# Nanobody mutations at a site on elongation factor 1-beta

The target was elongation factor 1-beta from Halobacteria, a protein of the translation machinery, or possibly one domain of it. Its site combined helix, strand and loop residues, with hydrophobic side chains lying among acidic ones.

Target sequence: MAITDTDTEQTTTTVTAVLAVRIPDSAGDDLATDAECRLGRIEGVRAVTIDGLRDLEPRFTATLVTVAVTIESGAAVEDLREGLSDAVCVDTVDRLVANG

Starting nanobody (VHH) sequence: QVQLQESGGGLVQAGGSLRLSCAASGNTSSIQVTGWYRQAPGKERELVASIKSDGSTKYADSVKGRFTISRDNAKNTVYLQMNSLKPEDTAVYYCAAFAMDRLPGGYRPVSLSIYWGQGTQVTVSS

A model of the two together, with the target as the first chain:
Amino acid sequence: MAITDTDTEQTTTTVTAVLAVRIPDSAGDDLATDAECRLGRIEGVRAVTIDGLRDLEPRFTATLVTVAVTIESGAAVEDLREGLSDAVCVDTVDRLVANG
Amino acid sequence: QVQLQESGGGLVQAGGSLRLSCAASGNTSSIQVTGWYRQAPGKERELVASIKSDGSTKYADSVKGRFTISRDNAKNTVYLQMNSLKPEDTAVYYCAAFAMDRLPGGYRPVSLSIYWGQGTQVTVSS
């Protein structure tokens, strides 16, 4: 196989997860859009889709939103789990499963 | 597309009671959580109490045992019963509704919105 130029089209791994995301109360009108934006900034995340709401818990100056998500990632599942777990906006990572 | 109207605020002496009401109209079936918040001058707005659609409740430590949140589904109204009021409870109290809608054109996209009332003043004199 010849590689001509940096054609490095990354194979995307699709994972599903249940995430608790911390959204400041000062965020805009749509918490789901805000959550997608915050999650999209995490290393290894190419795209995030909110599939549904699992829980919503108001806190002091923020709201904890627990969402089912589909994530498209160029990273290995273990690296993605670590990135999600280390993110300031993510309180918990549950049921992280690669679907191929 | 939810409107909230607070009522029941006012001036009360320490040790007294007030009952706040938050009447919801519009797409009320989309509401998942209703909460009461308060903001005193120069301070951050804080959660006082919340009630989920399944009836479960949560309270700030500073009001536990004194305040009770409840809901009347027939009237689409959430109440905050405030007993044993203290001067430090003085604040503007806001009702907020957290609503989930599924967007047109698909079963996957969701919208998760917060709707706020205009606020009602509670003043507790010593």

All structures and binding outcomes described here came from computational prediction, and none was measured. Residues are numbered sequentially along each chain, without an antibody numbering scheme.

In the starting design, the binder's CDR3 lay against target L31, I50, L53 and L56, while its CDR1, CDR2 and framework met the target stretch from D55 to T61. Each mutant was built on the running best and compared with it.

## 1. R108Q

The CDR3 mutation R108Q ranked worse and was dropped. Binder R108 had only grazed target D51, yet with neutral glutamine the complex could not be modelled with confidence. So marginal a contact did not explain the result.

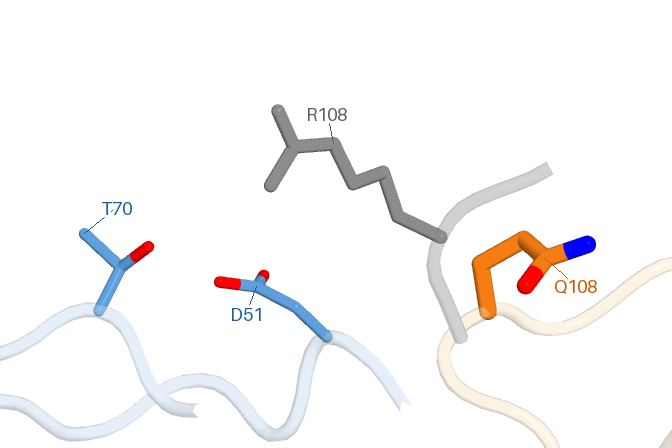
R108Q overlaid on the earlier pose near target D51 and T70, with the old side chain gray, the new one orange and target residues blue. Throughout, dashed lines are the polar contacts of just the one model drawn; the text counts only contacts that most of the models share.

## 2. S50N

S50N, in CDR2, ranked worse than the running best. The binder's serine had rested against target P58, and the mutant had no reliable placement. The larger asparagine may have been hard to fit beside the proline ring.

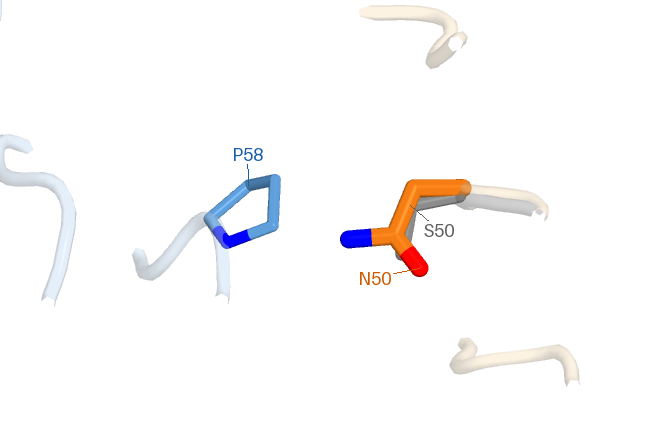
S50N overlaid on the earlier pose beside target P58.

## 3. K52E

Reversing a CDR2 charge with K52E gave a worse ranking. Binder K52 had formed a salt bridge with target D55, whereas the glutamate mutant's binding mode was uncertain. Repulsion between the two carboxylates was a plausible cause.

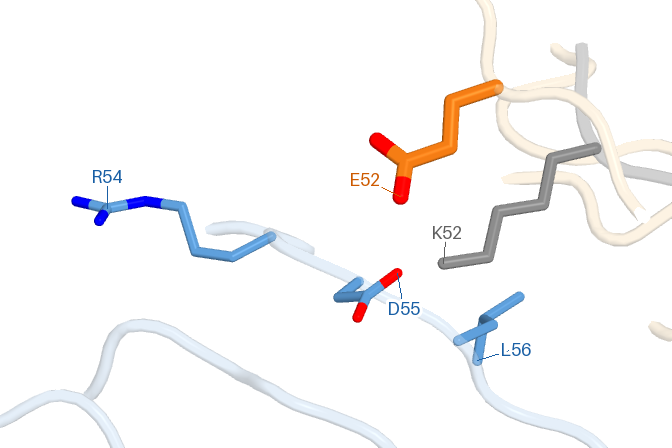
K52E with target R54, D55 and L56.

## 4. R108P and V110R

The CDR3 pair R108P and V110R ranked worse. Binder R108 had brushed target D51 and V110 had lain against target I50, but the mutant did not dock convincingly. Proline may have constrained the loop, or arginine may have suited the hydrophobic contact poorly; the two effects were not separated.

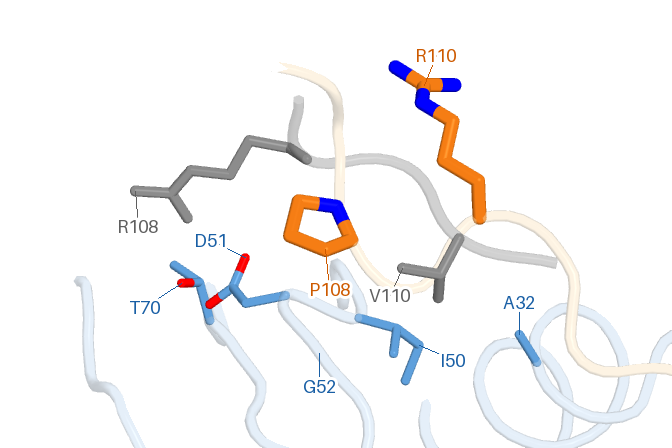
R108P and V110R overlaid on the earlier pose near target A32, I50, D51 and G52.

## 5. I114W

With I114W in CDR3, the design ranked worse. The binder's isoleucine had contacted target L31, and tryptophan left the pose in doubt, possibly because its double ring needed more room.

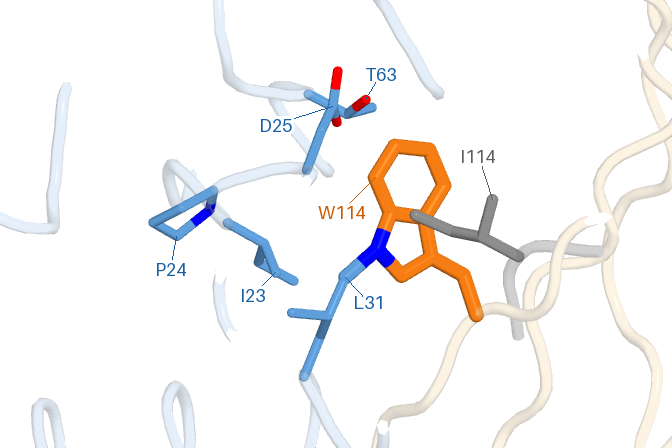
I114W with target I23, P24, D25, L31 and T63.

## 6. I114F

I114F ranked below the running best. This smaller ring also replaced the isoleucine contact with target L31 without yielding a dependable complex. Together, the two aromatic mutants suggested that the position preferred a compact aliphatic side chain.

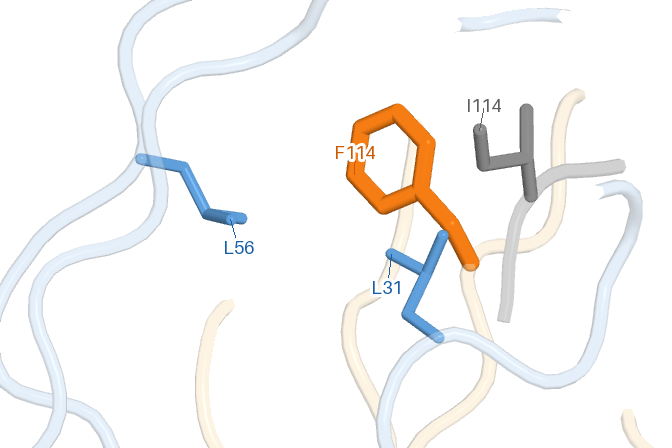
I114F with target L31 and L56.

## 7. V33K

The CDR1 mutant V33K ranked worse, so the starting design remained the running best. Binder V33 had sat against target L56 and P58, and no clear binding mode emerged with lysine. A long, charged side chain probably matched this nonpolar surface poorly.

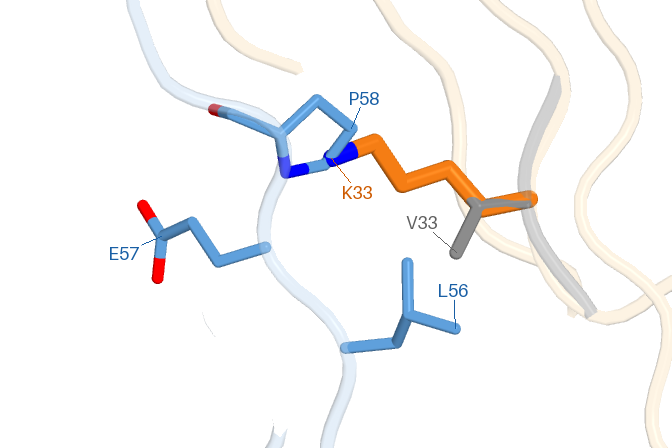
V33K overlaid on the earlier pose near target L56, E57 and P58.

## 8. K52Q and L112M

Combining K52Q in CDR2 with L112M in CDR3 left the ranking about level, and neither was kept. Binder Q52 contacted target R54 in place of the salt bridge to D55. Binder M112 retained the backbone hydrogen bond to target D30 but lost the one to L31, and exchanged packing on L56 and V65 for A32 and I50.

The pose shifted. Binder Q32 and Y37 gained hydrogen bonds to the backbone of target L53 and L56, respectively, while binder V33 left target L56 and P58, and binder E44 left target T61. The gains and losses apparently balanced.

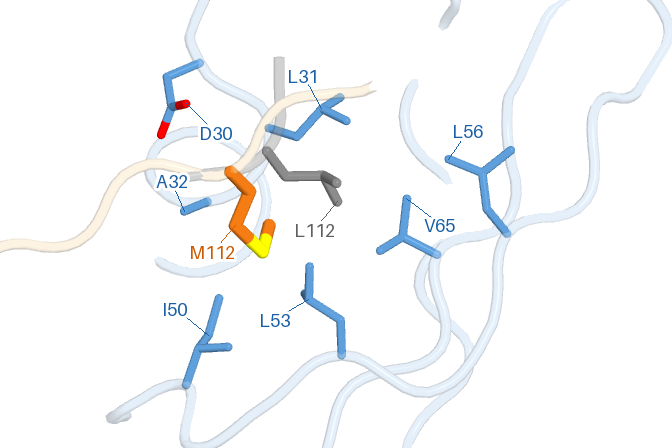
L112M with target D30, L31, A32, I50, L53, L56 and V65.

## 9. R102K and V110M

R102K and V110M, both in CDR3, ranked better and were carried forward. Binder R102 had only skimmed target D51, and K102 made no lasting contact. Binder M110 kept valine's contact with target I50 and extended to G52 and L53. This broader nonpolar coverage was the likelier explanation, although neither mutation was tested alone.

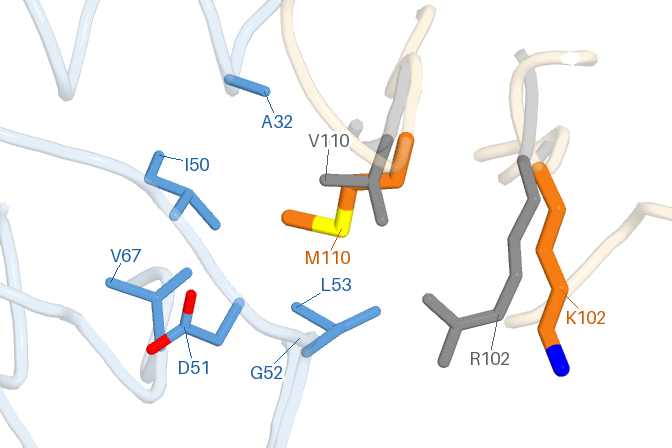
V110M and R102K with target A32, I50, D51, G52, L53 and V67.

## 10. Q32I

Q32I in CDR1 produced a better ranking and joined the running best. The binder's glutamine had made only glancing contact with target L53 and L56, whereas isoleucine settled against L56. Framework L47 of the binder also gained packing on target F60. A hydrocarbon side chain probably complemented the target leucine better than a polar amide did.

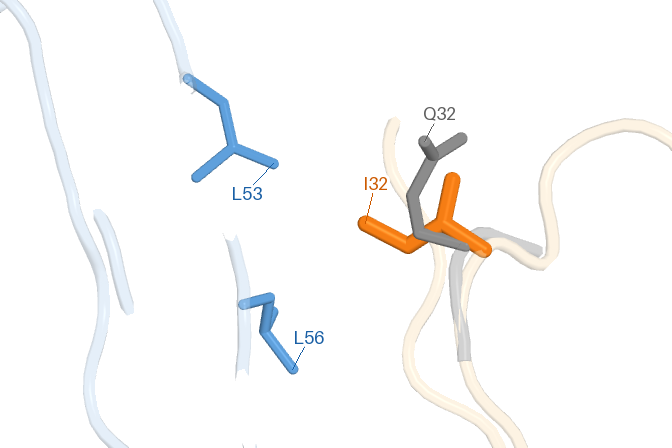
Q32I with target L53 and L56.

## 11. F98S and R108N

The CDR3 double mutant F98S and R108N ranked far worse. In the running best, binder F98 covered target L31, L56, P58 and T63. Binder R108 by now formed a salt bridge with target D30, lay along A32 and T33, and hydrogen-bonded to T33. With two shorter, polar side chains, no trustworthy pose remained. Losing the aromatic ring was a plausible cause, but it was not isolated.

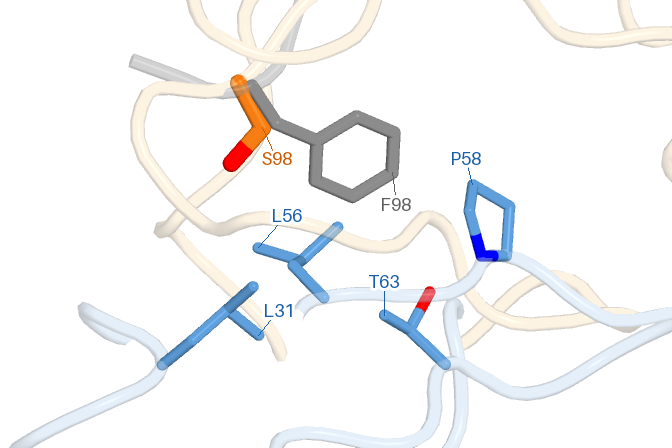
F98S overlaid on the earlier pose near target L31, L56, P58 and T63.

## 12. V33I

V33I ranked worse, and valine was retained in CDR1. Isoleucine touched the same target residues, L56 and P58, but binder S50 lost its contact with P58. The extra carbon may have crowded this region, consistent with the result for the longer lysine.

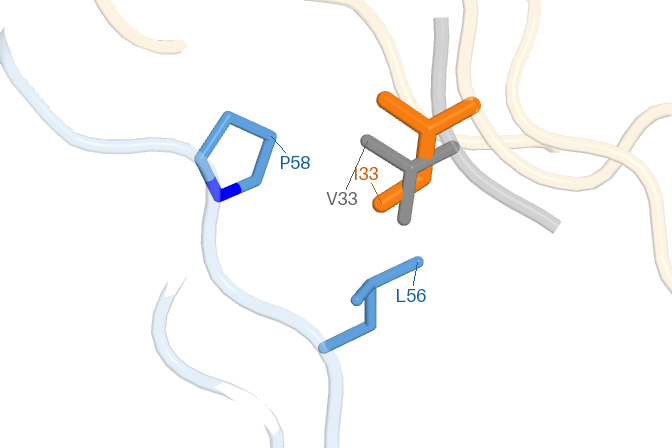
V33I with target L56 and P58.

## 13. R108L

R108L ranked about the same as the running best and was not adopted. Leucine made no persistent contact, giving up arginine's salt bridge to target D30 and its interactions with A32 and T33. Those interactions therefore appeared dispensable in this design. The contacts did not explain why leucine was tolerated here when glutamine had ranked worse in the starting design.

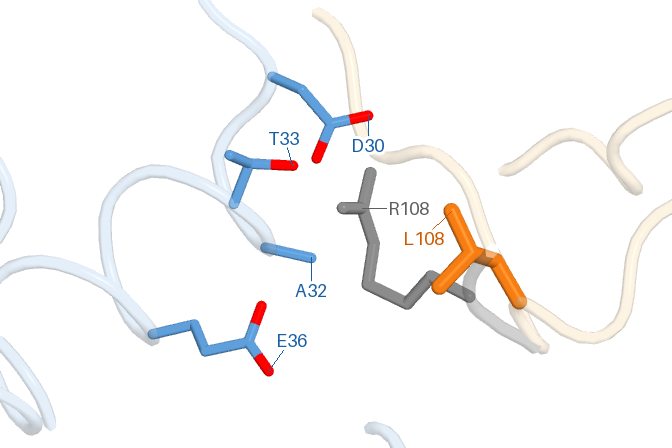
R108L with target D30, A32, T33 and E36.

## 14. S113T

The ranking was essentially unchanged by S113T in CDR3, and serine stayed. The binder's serine had scarcely reached target D30, and threonine had no stable target contact, suggesting that this side chain contributed little.

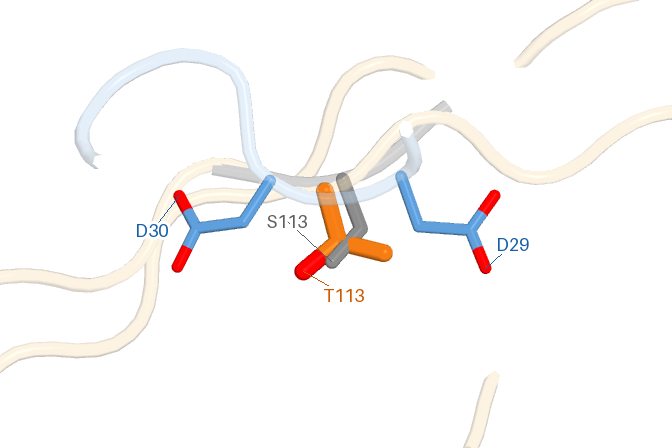
S113T with target D29 and D30.

## 15. M110F

M110F ranked better and became the running best. In the preceding design, binder M110 contacted target A32, G52 and L53; phenylalanine kept these and added I50. Nearby, binder R108 gained packing on target I50, binder P109 on target D51, and binder L112 on target V65. The flat ring probably filled the space over the target glycine more fully and helped seat the surrounding loop.

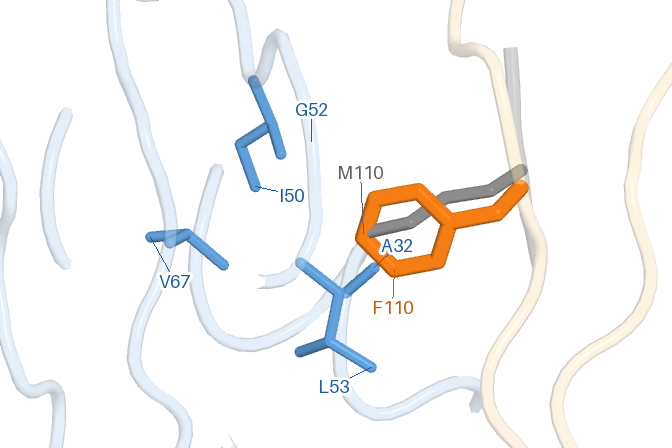
M110F with target A32, I50, G52, L53 and V67.

## 16. L112P

Introducing L112P into CDR3 made the ranking far worse. Proline kept the backbone hydrogen bond with target L31 but lost the one to D30, as expected for a residue without a backbone NH. It still touched target L31 and L53 and added A32, but no longer reached L56 or V65.

Binder S111 gained a hydrogen bond to target D30, but binder F98, R108 and P109 lost their respective interactions with target L31, D30 and D51. The methionine mutant had also lost L56 and V65 yet ranked level, so the altered backbone seemed the likelier cause.

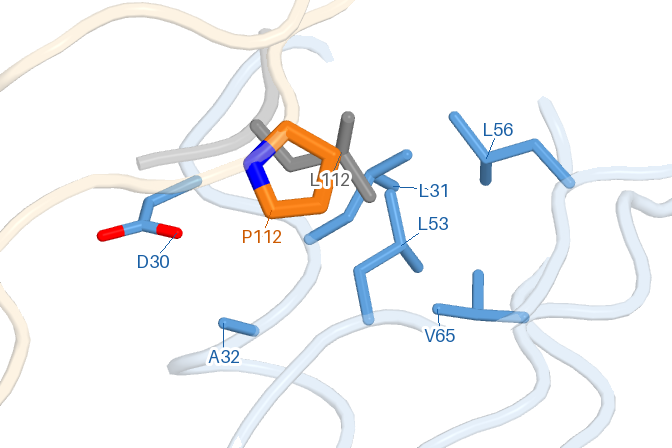
L112P with target D30, L31, A32, L53, L56 and V65.

## 17. F98N and R108Y

Together, F98N and R108Y ranked far worse and were discarded. Binder N98 retained only target L56 from the surface that phenylalanine had covered. Binder Y108 lay against target T33 and E36 and hydrogen-bonded to E36, without the salt bridge to D30. Binder L47 lost its backbone hydrogen bond with target F60, binder L112 left target V65, and binder I114 left target L31.

Because R108L had been tolerated, removal of F98 was the likelier cause, although a contribution from the tyrosine could not be excluded.

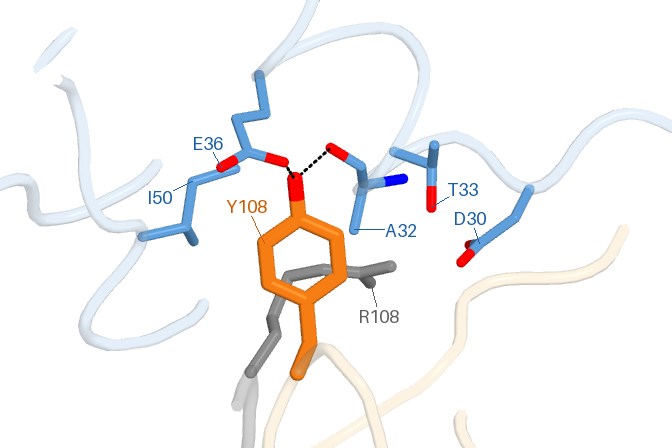
R108Y with target D30, A32, T33, E36 and I50.

## 18. F110S

F110S ranked far worse, and phenylalanine was kept. Serine held none of the ring's contacts with target A32, I50, G52 and L53, and binder R108 also lost its packing on target I50. A small polar residue presumably left this largely hydrophobic patch uncovered.

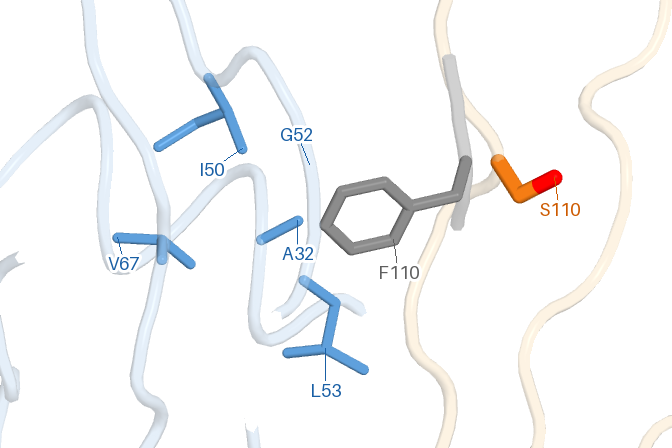
F110S with target A32, I50, G52, L53 and V67.

## Final design and target preferences

The best design overall carried Q32I, R102K and V110F, the last reached by way of methionine. It ranked far better than the starting design, and its interface was predicted with confidence.

Final sequence: QVQLQESGGGLVQAGGSLRLSCAASGNTSSIIVTGWYRQAPGKERELVASIKSDGSTKYADSVKGRFTISRDNAKNTVYLQMNSLKPEDTAVYYCAAFAMDKLPGGYRPFSLSIYWGQGTQVTVSS

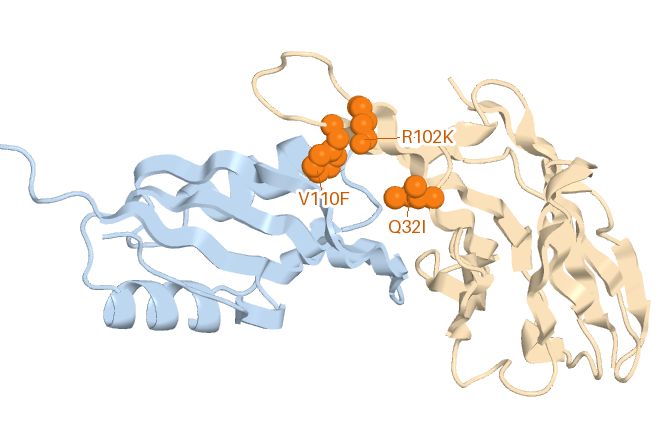
The final complex, with the target pale blue, the binder pale orange and side chains that differ from the start shown as orange spheres.

The predictions favored hydrophobic coverage of two adjoining target surfaces. Over target A32, I50, G52 and L53, binder position 110 did best with a large nonpolar side chain, with phenylalanine ahead of methionine and far ahead of serine. Around target L31, L56 and P58, the favored binder residues were isoleucine at 32 and 114, valine at 33, a small serine at 50 and, on evidence from double mutants only, phenylalanine at 98. Binder L112 linked the two surfaces, with its backbone hydrogen-bonded to target D30 and L31.

At the acidic edge, binder K52 and K58 paired with target D55 and E57, although K52 was replaceable in one double mutant and K58 was never varied. Binder R108 and S113 each tolerated a substitution. The predictions argued against an acidic residue at binder position 52, larger side chains at 33 and 50, aromatic rings at 114, proline at 112, and small polar residues at 110 and probably 98.